Scientist: The surface that interests me is a patch of strands, loops and helices on a cupin domain-containing protein, covered by a nanobody.

The target sequence is: MSRPVVVVEPGQGHRFGNVEFLARTTDTPFFNLGIVTLGPGQGVERHVHRAEDDSFLVLDGTLSVTLGEDGREVAAGAGTFVLIPDGTPHAIVNNGATDVRILNIHAPGGFDRRIGLR

The starting nanobody is: EVQLVESGGRLVRTGGSLRLSCAASGDTSRINIMGWFRQAPGKEREVVAEIDLKYPRTWHADFVKGRFTISRDNAKNTVYLQMNSLKPEDTAVYYCAAFNFSGGFFAIAHWGQGTQVTVSS

How do they meet?

Colleague: Every structure and binding effect we discuss is computed rather than measured. Numbering is sequential along each chain, not an antibody scheme. The target's stretch from H14 to N18 lies against the binder's framework and CDR loops, with target F16 surrounded by binder F37, F99, A109 and W111. Binder E50 forms a salt bridge with target R15, while CDR3 also reaches target Q42, F111 and I115.

Scientist: With E50T in CDR2 and F101L in CDR3, is binding tightened or loosened?

Colleague: Greatly loosened, by the look of the prediction. Binder E50 starts with that salt bridge and a hydrogen bond to the target's G17 backbone, and binder F101 rests on target N18 and Q42. The variant has no reliable placement. Short, uncharged threonine probably cannot replace glutamate, though either edit could be responsible.

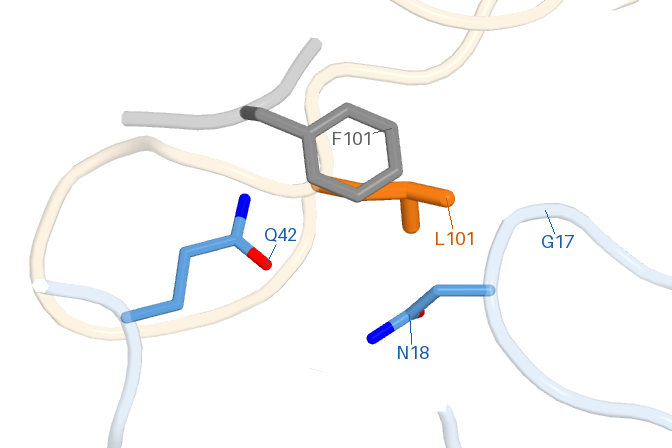
F101L, with the variant laid onto the earlier pose near target G17, N18 and Q42, showing the old side chain in gray, the new in orange and target residues in blue. Here and below, any dashes link polar atoms that lie close in one sampled model; the text goes by what most predictions agree on, which may be fewer bonds.

Scientist: Which direction does affinity move with Y55R in CDR2?

Colleague: Upward, in the prediction. The tyrosine has no lasting contact, whereas the long, positive arginine reaches target D99 to form a salt bridge, a plausible source of the gain. Binder R45 also comes against target R118. This variant becomes the current lead.

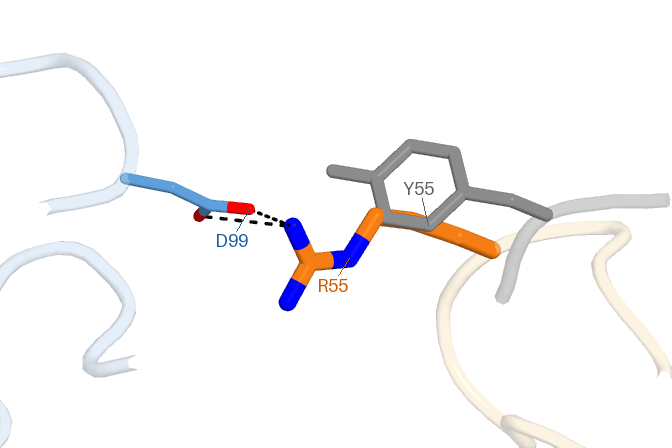
Y55R with target D99.

Scientist: Are E50L and W59Y, both in CDR2, harmful or helpful to the complex?

Colleague: Very harmful, as modelled, and no trustworthy pose emerges. Leucine cannot make the glutamate's polar bonds. Binder W59 lies against target R15 and hydrogen-bonds to the backbone of target G11, so the pair may undermine the hold on R15 twice over.

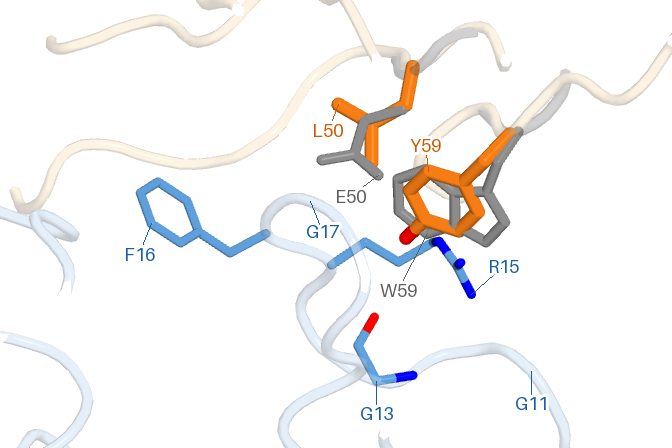
E50L and W59Y, with the variant laid onto the earlier pose near target G11, R15, F16 and G17.

Scientist: Does the variant with E50Q, F99Y and F101W hold on more tightly?

Colleague: Seemingly not; its predicted grip loosens sharply, and its position is uncertain. Glutamine keeps roughly the shape of binder E50 without the charge that attracts target R15. The CDR3 edits also enlarge the rings that meet target F16, G17, N18 and Q42, so crowding is another possible cause.

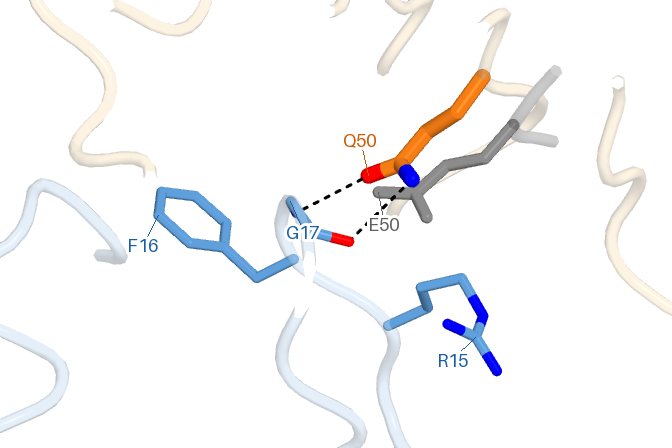
E50Q with target R15, F16 and G17.

Scientist: Briefly: I33V in CDR1 and binding?

Colleague: Impairs it, the prediction says. Isoleucine sits against target G17, while valine, a carbon shorter, only grazes it. Glycine offers no side chain, so the binder presumably has to supply the reach.

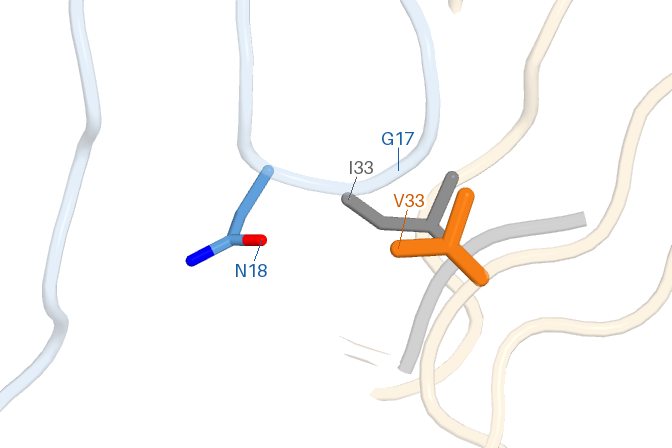
I33V with target G17 and N18.

Scientist: With F101I and F106E in CDR3, is binding tightened or loosened?

Colleague: Tightened, going by the prediction. Binder I101 keeps the contacts with target N18 and Q42, so a ring seems unnecessary there. Binder E106 gives up the phenylalanine's contacts with target F111 and I115 and finds no steady partner, and binder F105 lets go of target N18 and L38. The contacts don't explain the gain, but both edits join the current lead.

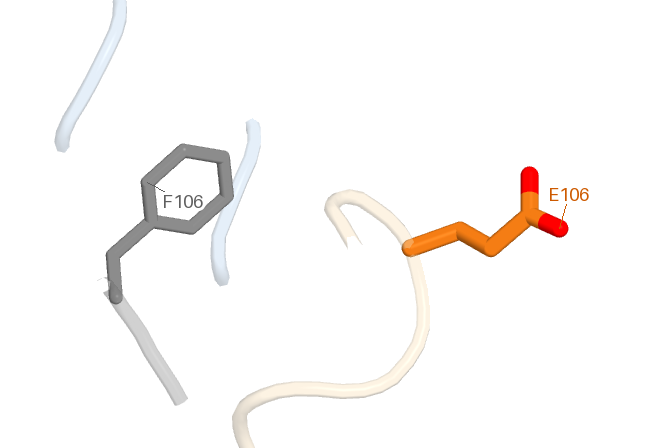
F106E, with the old binder laid onto the new pose and no target residue close enough to draw.

Scientist: Which way does affinity move with S102N, F105Q and A109I, all in CDR3?

Colleague: Steeply downward, as computed. Binder N102 turns a glancing contact into a hydrogen bond with the target's G43 backbone. Position 105, previously unengaged, meets target H47 and bonds to the backbone of target V48. Binder I109 touches target F16, as alanine does. However, binder E44 and E50 lose their packing against target T26 and R15, respectively. Extra bulk beside F16 may disturb the fit, but no edit is isolated.

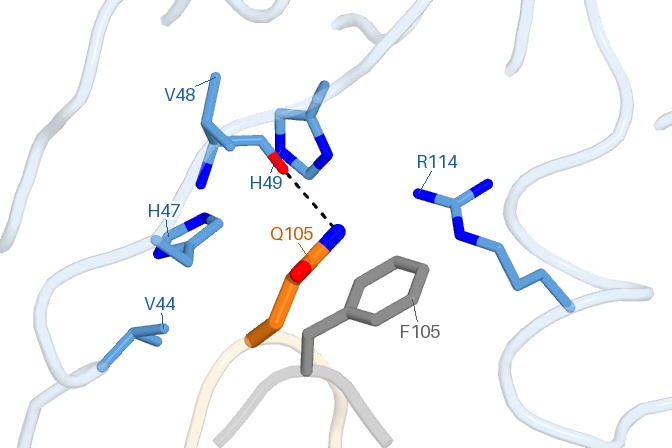
F105Q with target V44, H47, V48, H49 and R114.

Scientist: Is the combination of I33Y, I101V and G103L harmful or helpful?

Colleague: Harmful, by a wide predicted margin. Binder position 33 still meets target G17 and N18, and 101 still meets target N18 and Q42. Leucine at CDR3 position 103 skims target G43 and V44, as glycine does, plus E45. Such similar contacts leave the drop unexplained.

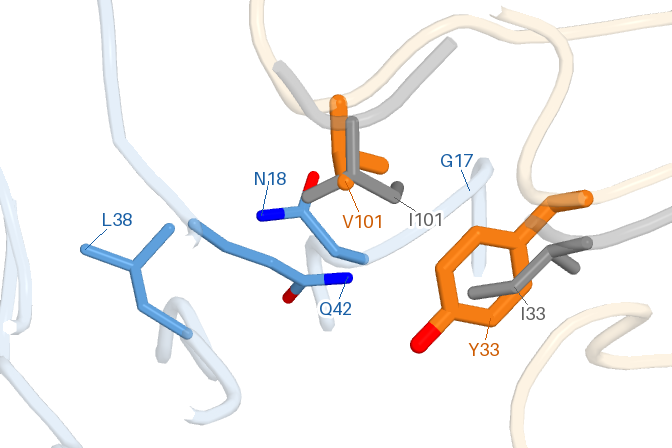
I101V and I33Y with target G17, N18, L38 and Q42.

Scientist: Does the F99N variant hold the target more tightly?

Colleague: Apparently not; its modelled grip is far looser, with no dependable pose. Binder F99 covers target F16 and G17. A small, polar asparagine probably cannot provide the hydrophobic surface that the target's ring favors.

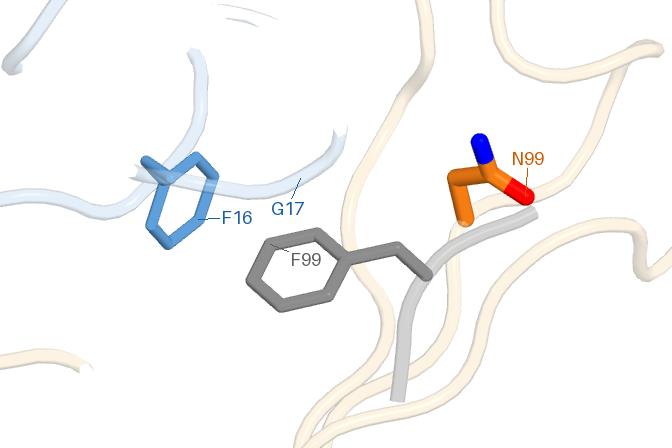
F99N with target F16 and G17.

Scientist: Briefly: I33L, S102G and I108N, and binding?

Colleague: They impair it badly, in the prediction. Binder L33 keeps target G17 but loses N18, although binder I101 now touches G17 too. Position 102 stays marginal, and binder N108 only brushes target I115, where isoleucine fits closely. Lost hydrophobic contact and a floppier CDR3 could both contribute.

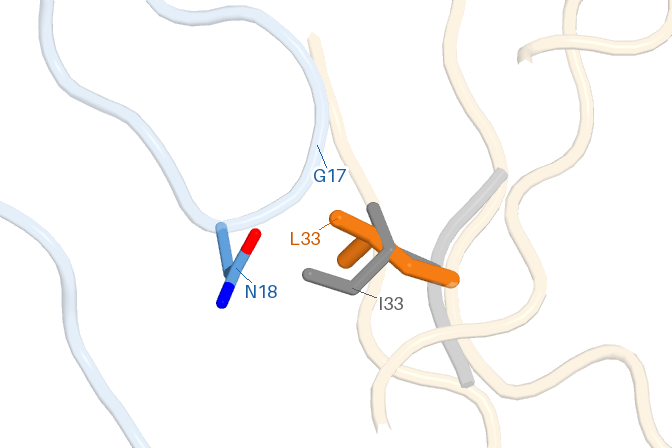
I33L with target G17 and N18.

Scientist: With I101L and A109W, is binding tightened or loosened?

Colleague: Much loosened, as predicted, and the variant cannot be placed with confidence. Binder A109 is already against target F16, so tryptophan may not fit. Leucine also changes the branching beside target N18 and Q42, and the effects can't be separated.

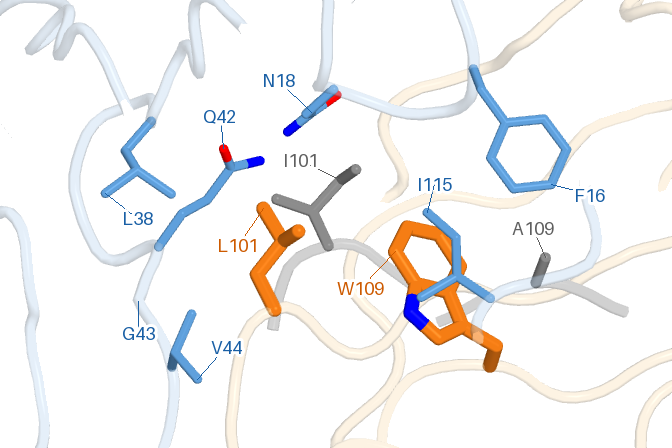
I101L and A109W with target F16, N18, Q42 and I115.

Scientist: Which direction does affinity take with I33Y alone?

Colleague: Far downward, as modelled. The tyrosine only grazes target G17 and N18, where isoleucine sits snugly, and the binder shifts. Its framework gains bonds to target R118, and its V47 meets target F16, but its F37 leaves F16 and V47 loses the backbone hydrogen bond to target H14. The ring seems hard to accommodate in this current lead.

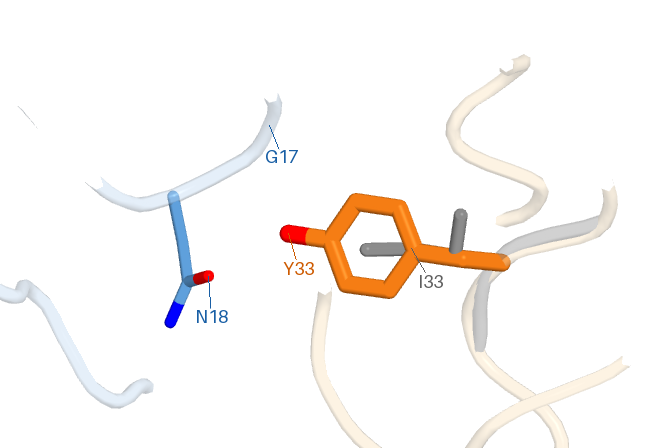
I33Y, with the old binder laid onto the new pose near target G17 and N18.

Scientist: Are E50L, W59Y and I101L together harmful or helpful?

Colleague: Strongly harmful, by the computation, with no credible pose. The CDR2 pair again replaces the binder residues holding target R15, and leucine opposite target N18 and Q42 brings no rescue.

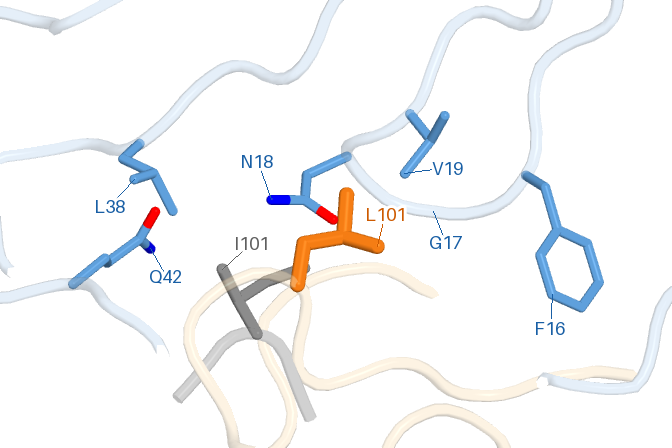
I101L, with the variant laid onto the earlier pose near target G17, N18 and Q42.

Scientist: Does the variant with F99I, G104P and F105P in CDR3 hold on more tightly?

Colleague: Seemingly yes, in the prediction. Binder I99 loses target G17 but keeps a hydrophobic contact with F16. Positions 104 and 105, previously without steady partners, now meet target H47, and P105 also reaches target H49 and F111. Binder S102 pairs backbone to backbone with target E45, while binder Q39 and R45 bond to the backbones of target R118 and G116. The prolines may stiffen the loop in a suitable shape, though no edit can take sole credit. All three enter the current lead.

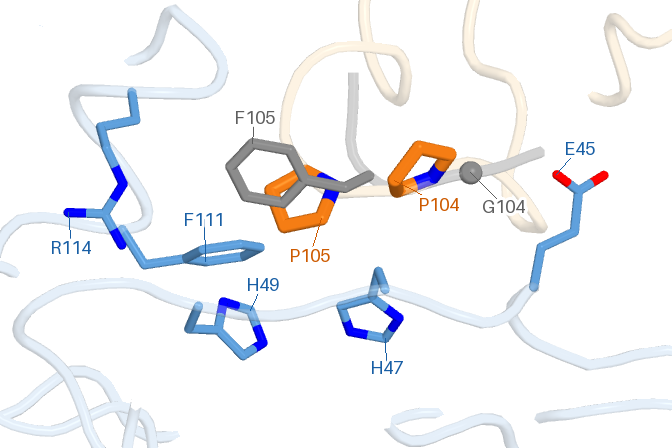
F105P and G104P with target E45, H47, H49 and F111.

Scientist: Briefly: N32D with I33Y in CDR1, and binding?

Colleague: The pair is predicted to improve it, and joins the current lead. Binder position 32 has no steady contact before or after. Binder Y33 covers target G17 and N18, where isoleucine now reaches only G17. Binder F37, I99 and I108 gain contacts with target H14, G17 and F16, respectively. Since tyrosine fares badly in earlier variants, its effect probably depends on the altered CDR3, the neighboring aspartate, or both.

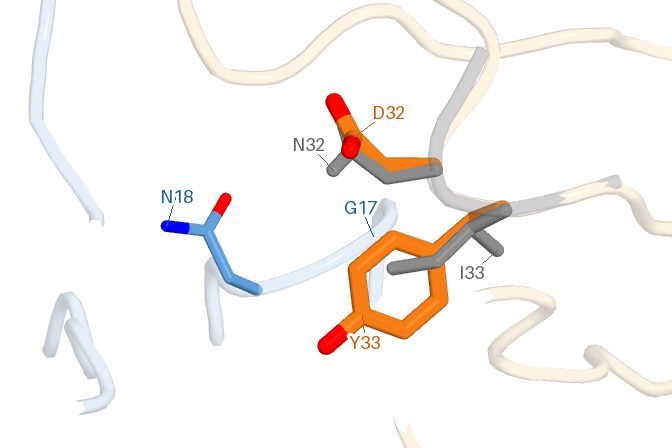
I33Y and N32D with target G17 and N18.

Scientist: With R30K, W59V and S102D, one in each CDR, is binding tightened or loosened?

Colleague: Loosened, by the look of the model. Binder R30 has a salt bridge with target E45, which lysine scarcely reaches. Valine loses most of the tryptophan's contact with target R15, and binder V47 leaves R15 too. Binder D102 retains the backbone bond to target E45, though its negative charge may be unwelcome there.

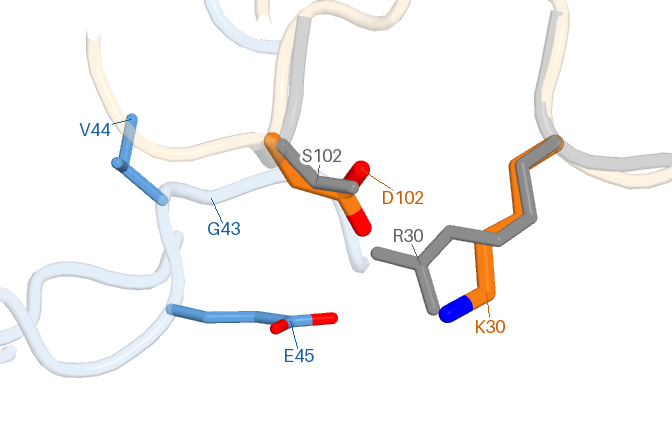
S102D and R30K with target G43, V44 and E45.

Scientist: Which design comes out best overall?

Colleague: The one carrying N32D, I33Y, Y55R, F99I, F101I, G104P, F105P and F106E. It is predicted to bind far better than the start, with a confidently modelled interface.

Its sequence is: EVQLVESGGRLVRTGGSLRLSCAASGDTSRIDYMGWFRQAPGKEREVVAEIDLKRPRTWHADFVKGRFTISRDNAKNTVYLQMNSLKPEDTAVYYCAAINISGPPEAIAHWGQGTQVTVSS

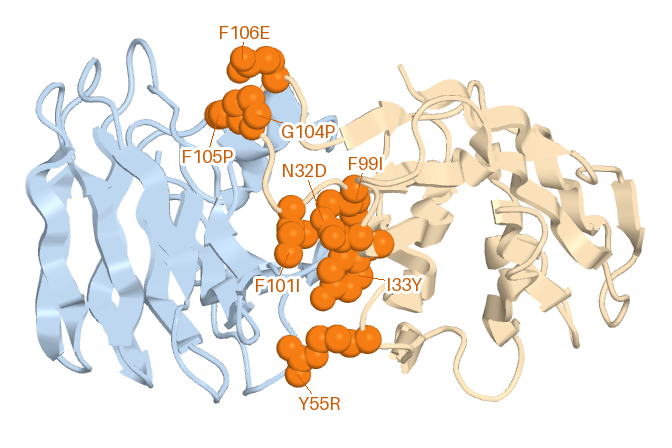
The whole final complex, with the target pale blue, the binder pale orange and side chains that differ from the start as orange spheres.

Scientist: So what does this target want from a binder?

Colleague: The predictions favor a hydrophobic surround for target F16, supplied by binder F37, I99, I108, A109 and W111. They favor glutamate at binder position 50: every variant replacing it fares far worse, though always alongside other edits. In the best design it bonds to the target's G17 backbone without the earlier R15 salt bridge, so charge may be only part of its role.

Around that core, they favor the binder's broad W59 against target R15, its I101 against target N18 and Q42, and a proline-bearing CDR3 against target H47, H49 and F111. Complementary charges pair binder R55 with target D99, binder R30 with target E45, and binder E44 with target R24 and R113. Binder position 33 needs enough reach for target G17, from isoleucine or, in a suitable setting, tyrosine.

The predictions argue against valine at binder position 33 and a small polar residue at 99. Less certainly, because those edits come in groups, they also argue against a polar residue at 108 and extra bulk at 109.